Antibody variants against the YcgL domain protein Tgr7_3126

The surface this antibody Fv covers on Tgr7_3126, a YcgL domain-containing protein from Gammaproteobacteria, is largely nonpolar. Proline, leucine and valine from a helical stretch join phenylalanine and leucine from a strand and a methionine from a loop, with lysine, arginine, threonine and glutamine supplying polar groups.

Target sequence: MQVYVYKSRRKPDTYIYLARKDDFEVIPAPLKQVFGTPEFTLEFELTPERTLAQEDPESVLASLRERGFHLQMPPQNERPL

Starting Fv: VH: QVQLVQSGAEVKKPGASVKVSCKAFGYSVTESFMHWVRQAPGQGLEWVGWILPWVNITNYAQKFQGRVTMTRDTSISTAYMELSRLRSDDTAVYYCARLAMETLALDIWGQGTMVTVSS VL: DIQMTQSPSSVSASVGDRVTIACRASESIGDDLNWYQQRPGKAPQLLIYAADNLHSGVPSRFSGSGSGTDFTLTINSLQPEDFATYYCQQGDTFSLTFGGGTKLEIK

Structure prediction before any mutation:
């Protein structure tokens, strides 16, 4: 699945993934307002085997299938590398 | 008129769980974030977390991770907060409060639910 | 997490006085700072949002100022109903943080 990643200028370390580029209408209005103006960062192909830095790829794929977007919030627990 | 009405006071023993409800009148809980804030007797306000009911996304304060679960039933415009493995320092009034999208502030608060944890 | 430091922790004042309450953020939060009033035995009520905007129905004797890290709530001509505890709260992140509160006692 091709995914499109947008950074929040308003909320630090916060990202939204979309299944379709610039399809912001799938995002609930309250979340769009809090997230603020999205800044396109990158696109990539997401598969269940793809390693993501902060997220489980299966959870992201499930969220994208169910909602059309995925919200990534700042990590609350820093883990040693 | 917009208001949040919470479930009644609870008395619990250490180790138990409590589930507090917060029903919205005059608006739907799907229209905004619902926050939960607690206040121990004689103490300040402490943020517990929020839920975005439309998509069932949650965010919890780190000290409550693993003990708190926020849920909702959108068909009855109601949010819930469940706190498990209760201890005496969880004794507090628990508030729900909505985020007003016009101001991005907590403009409507429930009346509070006293949860007392005692042996 | 952003720490919010409120001062003073309590203040005694007379009706008609001008009272100033300070709130400091551990890092810049722009103007994403809200003020709440809590009367004894009641839920908090929104007073001011975005540092300096009065919430609907709030008397004009209340005012807010500041940006970045340093914020002030001012009550001009203190009234008996202003006996309450006041809290600042940052909204710059998804995780909300409250100040420790300032208890205002009327002499």
């Amino acid at each position: 699945m091709q995914v499109y990643v947008y950074k929040s200028r308003r909320k630090p370390d916060t990202y939204i993934y979309l299944a379709r580029k610039d399809d912001f209408e799938v995002i609930p209005a309250p979340l769009k307002q809090v997230f603020g103006t999205p800044e396109f960062t990158l696109e990539f192909e997401l598969t269940p085997e793809r390693t993501l830095a902060q997220e489980d790829p299966e959870s992201v794929l499930a969220s994208l299938r169910e909602r059309g977007f995925h919200l990534q919030m700042p990590p609350q627990n820093e883990r040693p590398l | 008129q917009v208001q949040l009405v919470q479930s009644g006071a609870e008395v619990k023993k250490p180790g138990a769980s409590v589930k507090v409800s917060c029903k919205a009148f005059g608006y739907s809980v799907t229209e905004s974030f619902m926050h939960w804030v607690r206040q121990a007797p004689g103490q300040g306000l402490e943020w517990v977390g929020w839920i975005l009911p439309w998509v069932n996304i949650t965010n919890y304060a780190q000290k409550f991770q693993g003990r708190v679960t926020m849920t909702r039933d959108t068909s009855i415009s109601t949010a819930y907060m469940e706190l498990s493995r209760l201890r005496s320092d969880d004794t507090a009034v628990y508030y729900c409060a909505r985020l007003a999208m016009e101001t991005l502030a907590l403009d409507i608060w429930g009346q509070g639910t006293m949860v007392t944890v005692s042996s | 997490d952003i720490q919010m430091t409120q001062s003073p922790s309590s203040v005694s004042a007379s009706v008609g006085d001008r009272v100033t309450i300070a709130c400091r953020a551990s890092e810049s939060i722009g103007d994403d700072l809200n003020w709440y009033q809590q009367r004894p035995g009641k839920a908090p009520q929104l007073l001011i949002y975005a540092a300096d905007n009065l919430h609907s129905g709030v008397p004009s004797r209340f005012s807010g100022s500041g940006s970045g890290t340093d914020f002030t709530l001012t009550i001009n001509s203190l009234q008996p109903e202003d006996f309450a505890t006041y809290y600042c709260q940052q909204g710059d992140t998804f995780s909300l943080t409250f100040g420790g509160g300032t208890k205002l006692e009327i002499k």

All the structures and binding outcomes here are computed predictions, with nothing measured. Binder residues always carry VH or VL, and residues without a chain label belong to the target. Numbering runs sequentially along each chain and follows no antibody scheme. Each candidate is built on the running best, initially the starting Fv, and compared with it.

1. VH E31D, in CDR-H1, leaves predicted binding about the same. Glutamate and the shorter aspartate both only graze the target's Pro30, so side-chain length seems to matter little here. Elsewhere, the hydrogen bonds from VH Asn59 and VH Tyr60 to Gln76 disappear, while VL Ser95 gains one to Asn77. The change is not kept.

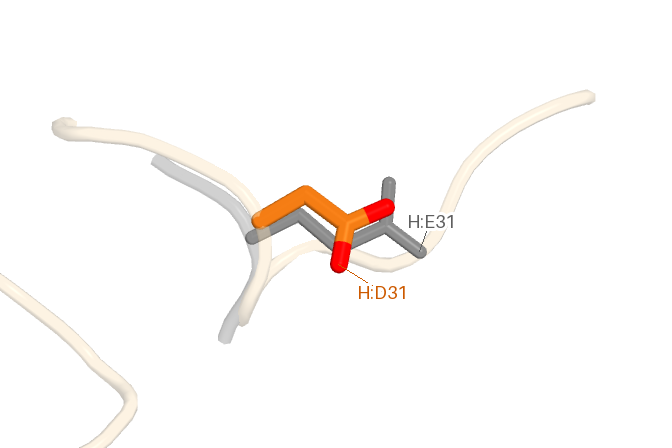
VH E31D, with the old side chain gray and the new one orange; target residues, blue in close-ups, are too distant to be drawn here. The close-ups each come from a single predicted structure, whose polar contacts are dashed; the description keeps to bonds found in a majority of the models.

2. With VH V55D in CDR-H2 and VL F94T in CDR-L3, predicted binding is much weaker. VH Val55 lies against Pro28, Arg67 and Phe69, and VL Phe94 reaches Lys11, Thr14, Leu31, Val34 and Met73. The variant cannot be placed reliably on the target. Both changes put polar groups into largely nonpolar surroundings, so either could be responsible.

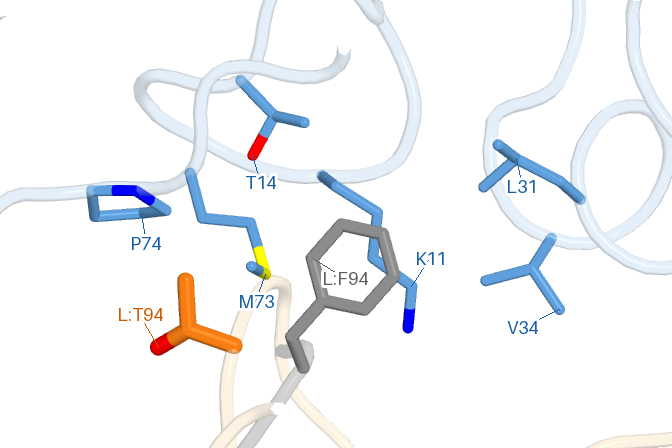
VL F94T laid onto the earlier design's pose, with target Lys11, Thr14, Leu31, Val34 and Met73.

3. Pairing VH S32G in CDR-H1 with VL F94S gives a far poorer predicted binder, with no dependable bound structure. VH Ser32 only brushes Pro30, which makes the loss of the well-packed VL Phe94 ring the more obvious suspect. Glycine could also loosen CDR-H1, however, and the pair does not separate these effects.

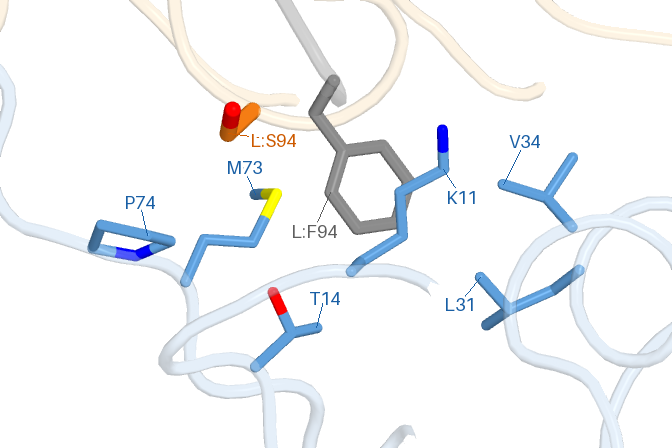
VL F94S, with target Lys11, Thr14, Leu31, Val34 and Met73.

4. VH I57T, in CDR-H2, ranks far worse. The isoleucine rests on Arg67 and Phe69, whereas the threonine variant has no trustworthy placement. Threonine keeps the branched shape but is smaller and carries a hydroxyl, which suggests that this spot needs nonpolar bulk against the target's aromatic ring.

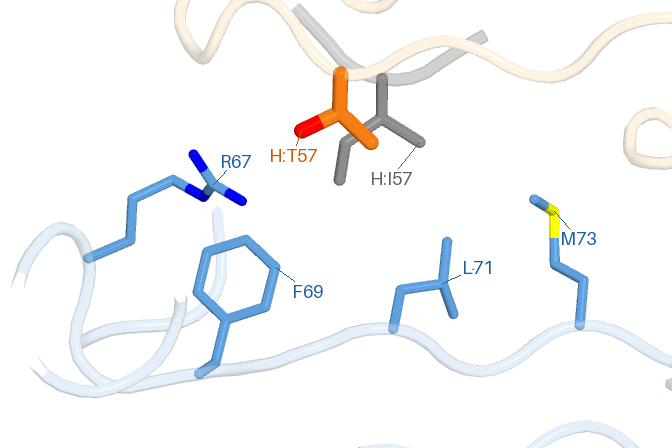
VH I57T, with target Arg67, Phe69, Leu71 and Met73.

5. VH N59T in CDR-H2 comes with VH L104K in CDR-H3, and computed binding goes down sharply. VH Asn59 contacts Met73 and hydrogen-bonds to Gln76, while VH Leu104 skims Arg10, Gln33 and Val34. The new complex is too uncertain to read. Threonine may fail to reach Gln76, or lysine may be repelled by Arg10, but neither change is tested alone.

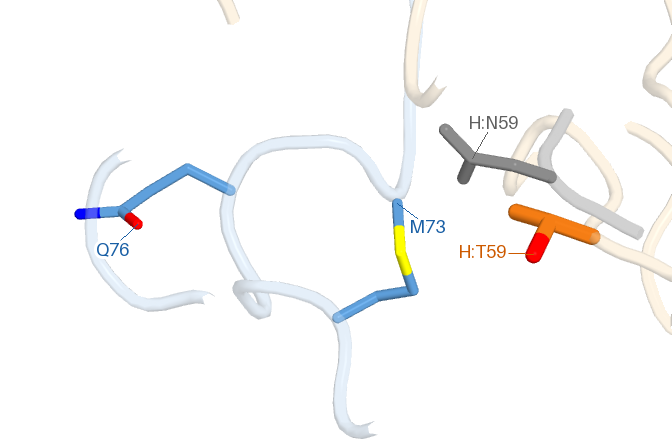
VH N59T, with target Met73 and Gln76.

6. VL F94W makes predicted binding much stronger. Tryptophan keeps the phenylalanine's contacts with Lys11, Thr14, Val34 and Met73, trades Leu31 for the strand residue Leu71, and adds a hydrogen bond to Thr14. The larger indole probably fills the space between helix and strand more fully, and its NH offers a donor that phenylalanine lacks. This candidate becomes the running best.

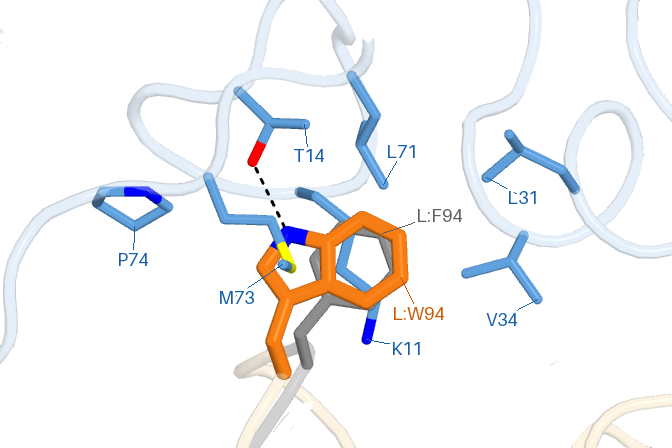
VL F94W, with target Lys11, Thr14, Leu31, Val34, Leu71 and Met73.

7. With VH I57E, predicted affinity decreases. Glutamate forms a salt bridge with Arg67 but gives up the isoleucine's packing against Arg67 and Phe69. The charge pair apparently does not repay the lost nonpolar contact and the cost of taking a carboxylate out of water. That agrees with the threonine result at this position.

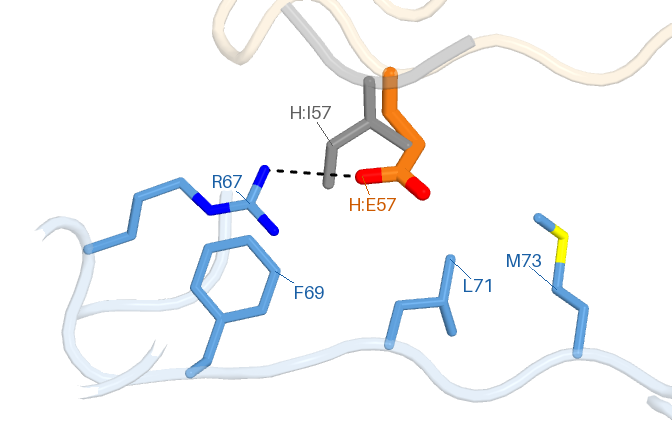
VH I57E, with target Arg67, Phe69, Leu71 and Met73.

8. VL W94L ranks far worse than the running best. Leucine still touches Lys11, Val34 and Met73, but loses Leu71 and both the packing and the hydrogen bond at Thr14. VH Leu52 also comes off Pro30, and the VL Thr93 backbone loses a hydrogen bond to Lys11. The indole thus seems to help seat other parts of the interface.

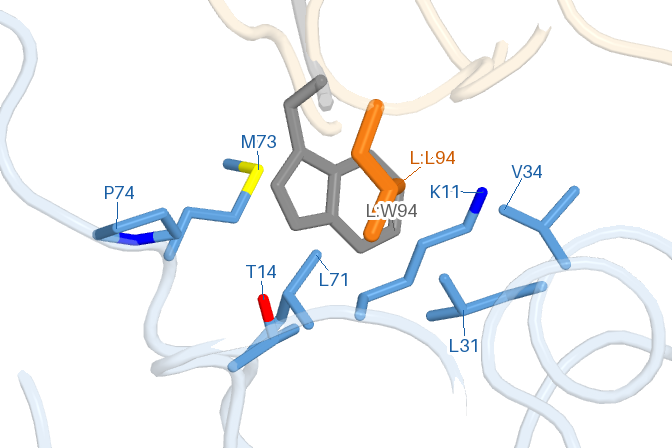
VL W94L, with target Lys11, Thr14, Val34, Leu71 and Met73.

9. VL T93W, in CDR-L3, yields a poorer predicted binder. The threonine's backbone hydrogen bond to Lys11 gives way to tryptophan packing against Leu31 and Val34. Meanwhile, the backbones of VL Gly91 and VL Asp92 release Lys11, and VL Trp94 loses its bond to Thr14. Fitting a second large ring probably displaces the loop, at a cost greater than the new packing returns.

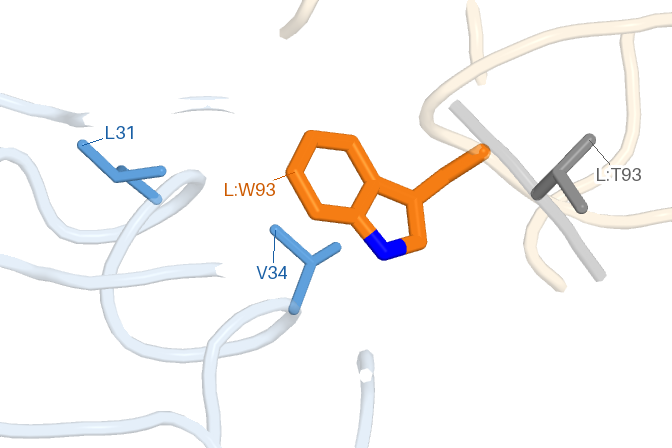
VL T93W, with the old binder laid onto the new pose and target Leu31 and Val34 drawn.

10. Combining VH M101W in CDR-H3 with VL W94L sends computed binding steeply down. VH Met101 normally lies on Pro30 and Gln33, with a backbone hydrogen bond to the latter, but this variant has no reliable pose. VL W94L is already very costly alone, so the result says little about tryptophan at VH 101.

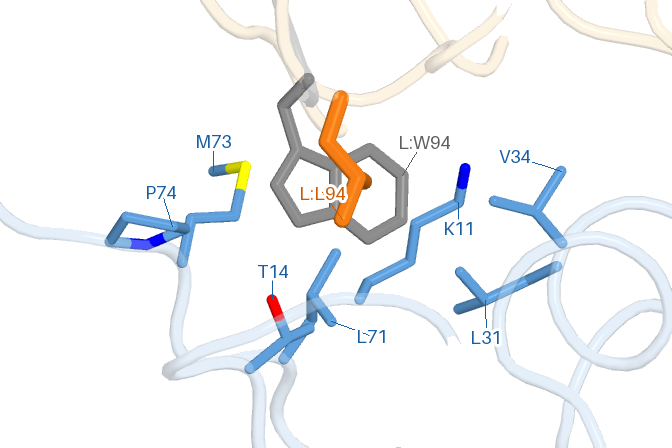
VL W94L, with target Lys11, Thr14, Val34, Leu71 and Met73.

11. VH T30P in CDR-H1 plus VH L104W makes predicted binding much weaker. VH Thr30 has only a glancing contact with the target's Pro30, and its replacement has no steady contact. VH Leu104, which rests on Arg10 in the running best, becomes a tryptophan against Gln33 and Val34, and VH Phe33 loses Leu31. The big ring may crowd the helix, or proline may distort CDR-H1.

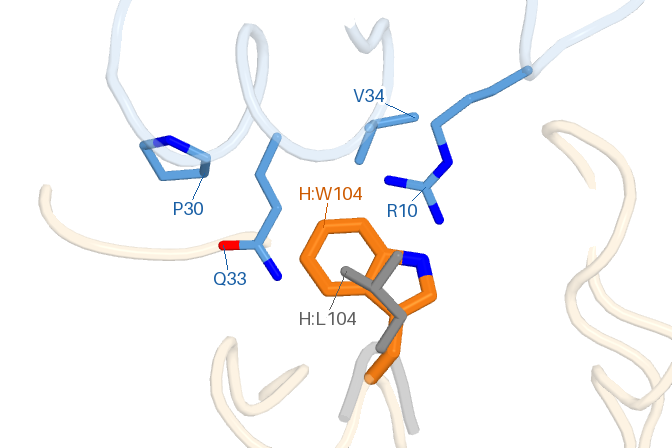
VH L104W, with target Arg10, Pro30, Gln33 and Val34.

12. With VL W94V, predicted affinity decreases greatly. Valine touches Lys11, Met73 and Pro74, leaving Thr14, Val34 and Leu71 behind. The backbone hydrogen bonds from VL Gly91, VL Asp92 and VL Thr93 to Lys11 vanish. A new VL Asp92 salt bridge to Lys11 and a VL Thr93 contact with Val34 do not compensate. Like leucine, valine appears too small to hold the loop as tryptophan does.

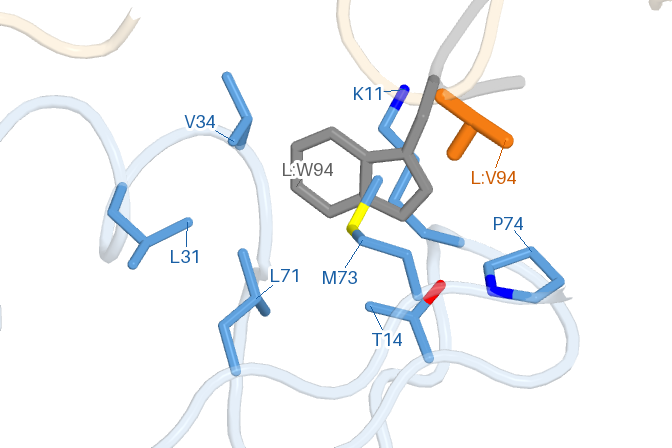
VL W94V, with target Lys11, Thr14, Val34, Leu71, Met73 and Pro74.

13. VH F33I in CDR-H1, together with VH L104W, ranks far worse. In the running best, VH Phe33 spreads over Pro30, Leu31 and Val34, and VH Leu104 meets Arg10. No credible complex emerges for the variant. Isoleucine may cover the helix less well than a flat ring, but the tryptophan could equally be at fault.

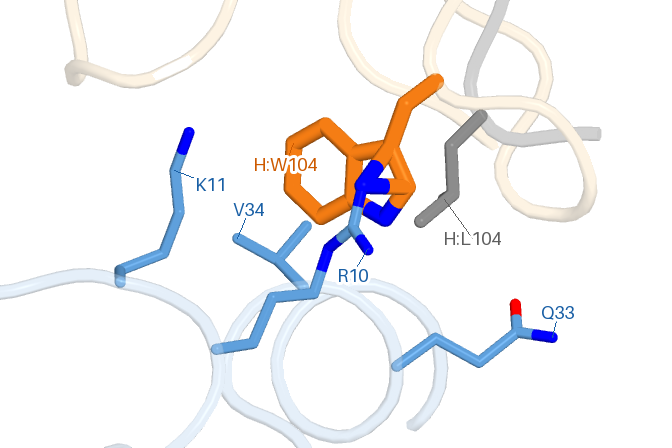
VH L104W, with target Arg10, Lys11, Gln33 and Val34.

14. The candidate carrying VH F33V and, in CDR-H3, VH L99F is a much poorer predicted binder. It removes the ring that covers the helix and adds one where VH Leu99 only just reaches Val34. Its placement is too uncertain to give new contacts. Valine may leave a gap, the added phenylalanine may crowd its neighbours, or both.

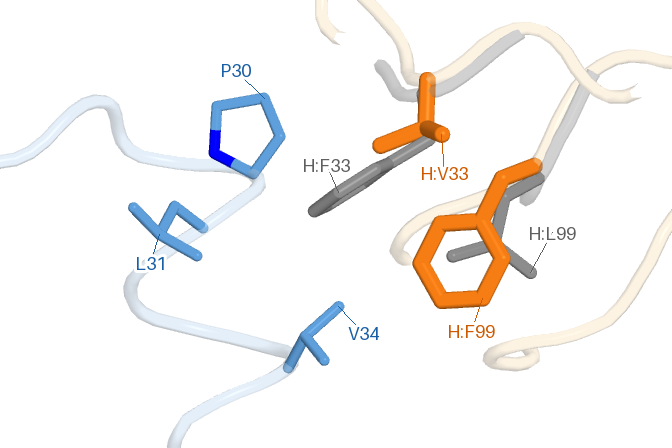
VH F33V and VH L99F, with target Pro30, Leu31 and Val34.

15. With VH V55Y, computed binding goes down. Tyrosine keeps the valine's contacts with Pro28, Arg67 and Phe69 and its backbone hydrogen bond to Arg67, and VH Leu104 even gains Gln33. The contacts do not explain the drop. The running best still differs from the start only by VL F94W.

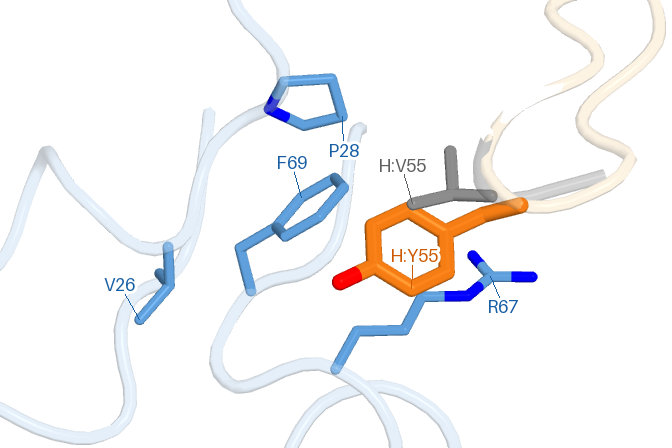
VH V55Y, with target Val26, Pro28, Arg67 and Phe69.

16. VL D92Y, in CDR-L3, increases predicted affinity. The backbone hydrogen bond to Lys11 survives, and the new ring settles against Pro12, a common pairing of aromatic and proline. VL Asp32 gains a salt bridge with Arg10, VH Met101 reaches Ala29, and VH Leu104 reaches Gln33. The benefit plausibly comes from adding contact while the loop keeps its hold on Lys11. The change joins the running best.

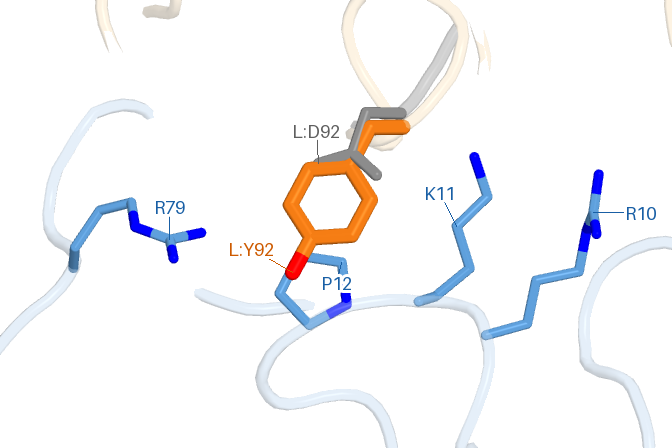
VL D92Y, with target Arg10, Lys11, Pro12 and Arg79.

17. VH W54A in CDR-H2 with VH A100G in CDR-H3 ranks better. Alanine at VH 54 touches Pro28 as the tryptophan did, and VH 100 has no steady target contact before or after. VH Met101 loses Ala29 and VH Leu104 loses Gln33, so the contacts offer no clear reason for the gain. Less bulk might let the loops settle more easily, though neither change can be credited alone. Both are kept.

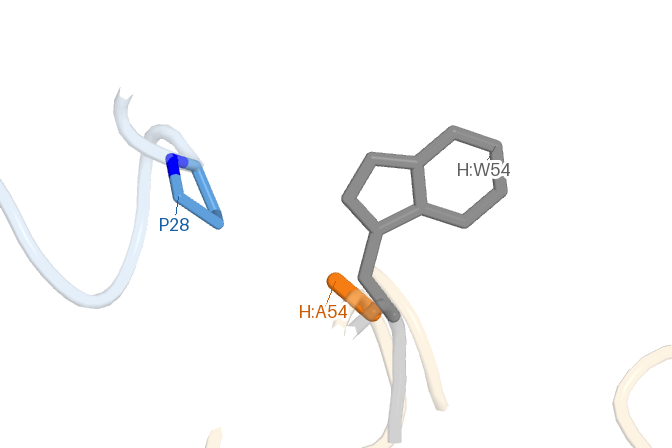
VH W54A, with target Pro28.

The best design overall is candidate 17, which carries VH W54A, VH A100G, VL D92Y and VL F94W. It is a far better predicted binder than the start, and its interface is modelled with confidence.

Final Fv: VH: QVQLVQSGAEVKKPGASVKVSCKAFGYSVTESFMHWVRQAPGQGLEWVGWILPAVNITNYAQKFQGRVTMTRDTSISTAYMELSRLRSDDTAVYYCARLGMETLALDIWGQGTMVTVSS VL: DIQMTQSPSSVSASVGDRVTIACRASESIGDDLNWYQQRPGKAPQLLIYAADNLHSGVPSRFSGSGSGTDFTLTINSLQPEDFATYYCQQGYTWSLTFGGGTKLEIK

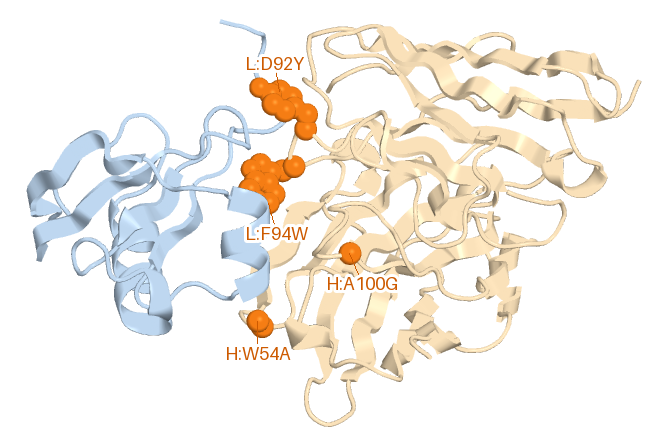
The whole final complex, with the target pale blue, the binder pale orange and the side chains that differ from the start as orange spheres.

For this target, the predictions favor above all a large aromatic at VL 94. Tryptophan does best, spanning Lys11, Val34, Leu71 and Met73 while hydrogen-bonding to Thr14. They also favor a CDR-L3 whose backbone at VL 91 to 93 stays bonded to Lys11, with tyrosine at VL 92 against Pro12 and VL Asp32 paired with Arg10.

On the VH side, the predictions favor a nonpolar side chain at VH 57, where isoleucine covers Arg67 and Phe69, and valine over tyrosine at VH 55. The best design also keeps VH Phe33, VH Leu52 and VH Met101 on the helix around Pro30, VH Trp50 and VH Asn59 on Met73, and hydrogen bonds to Gln76, although no single change tests these positions. Alanine suffices at VH 54, at least alongside VH Gly100.

The predictions argue against shrinking VL 94, putting tryptophan at VL 93, or making VH 57 polar, even for a salt bridge. Smaller residues at VH 33, aspartate at VH 55, and lysine or tryptophan at VH 104 also look unfavorable, with the caution that each appears only alongside another change.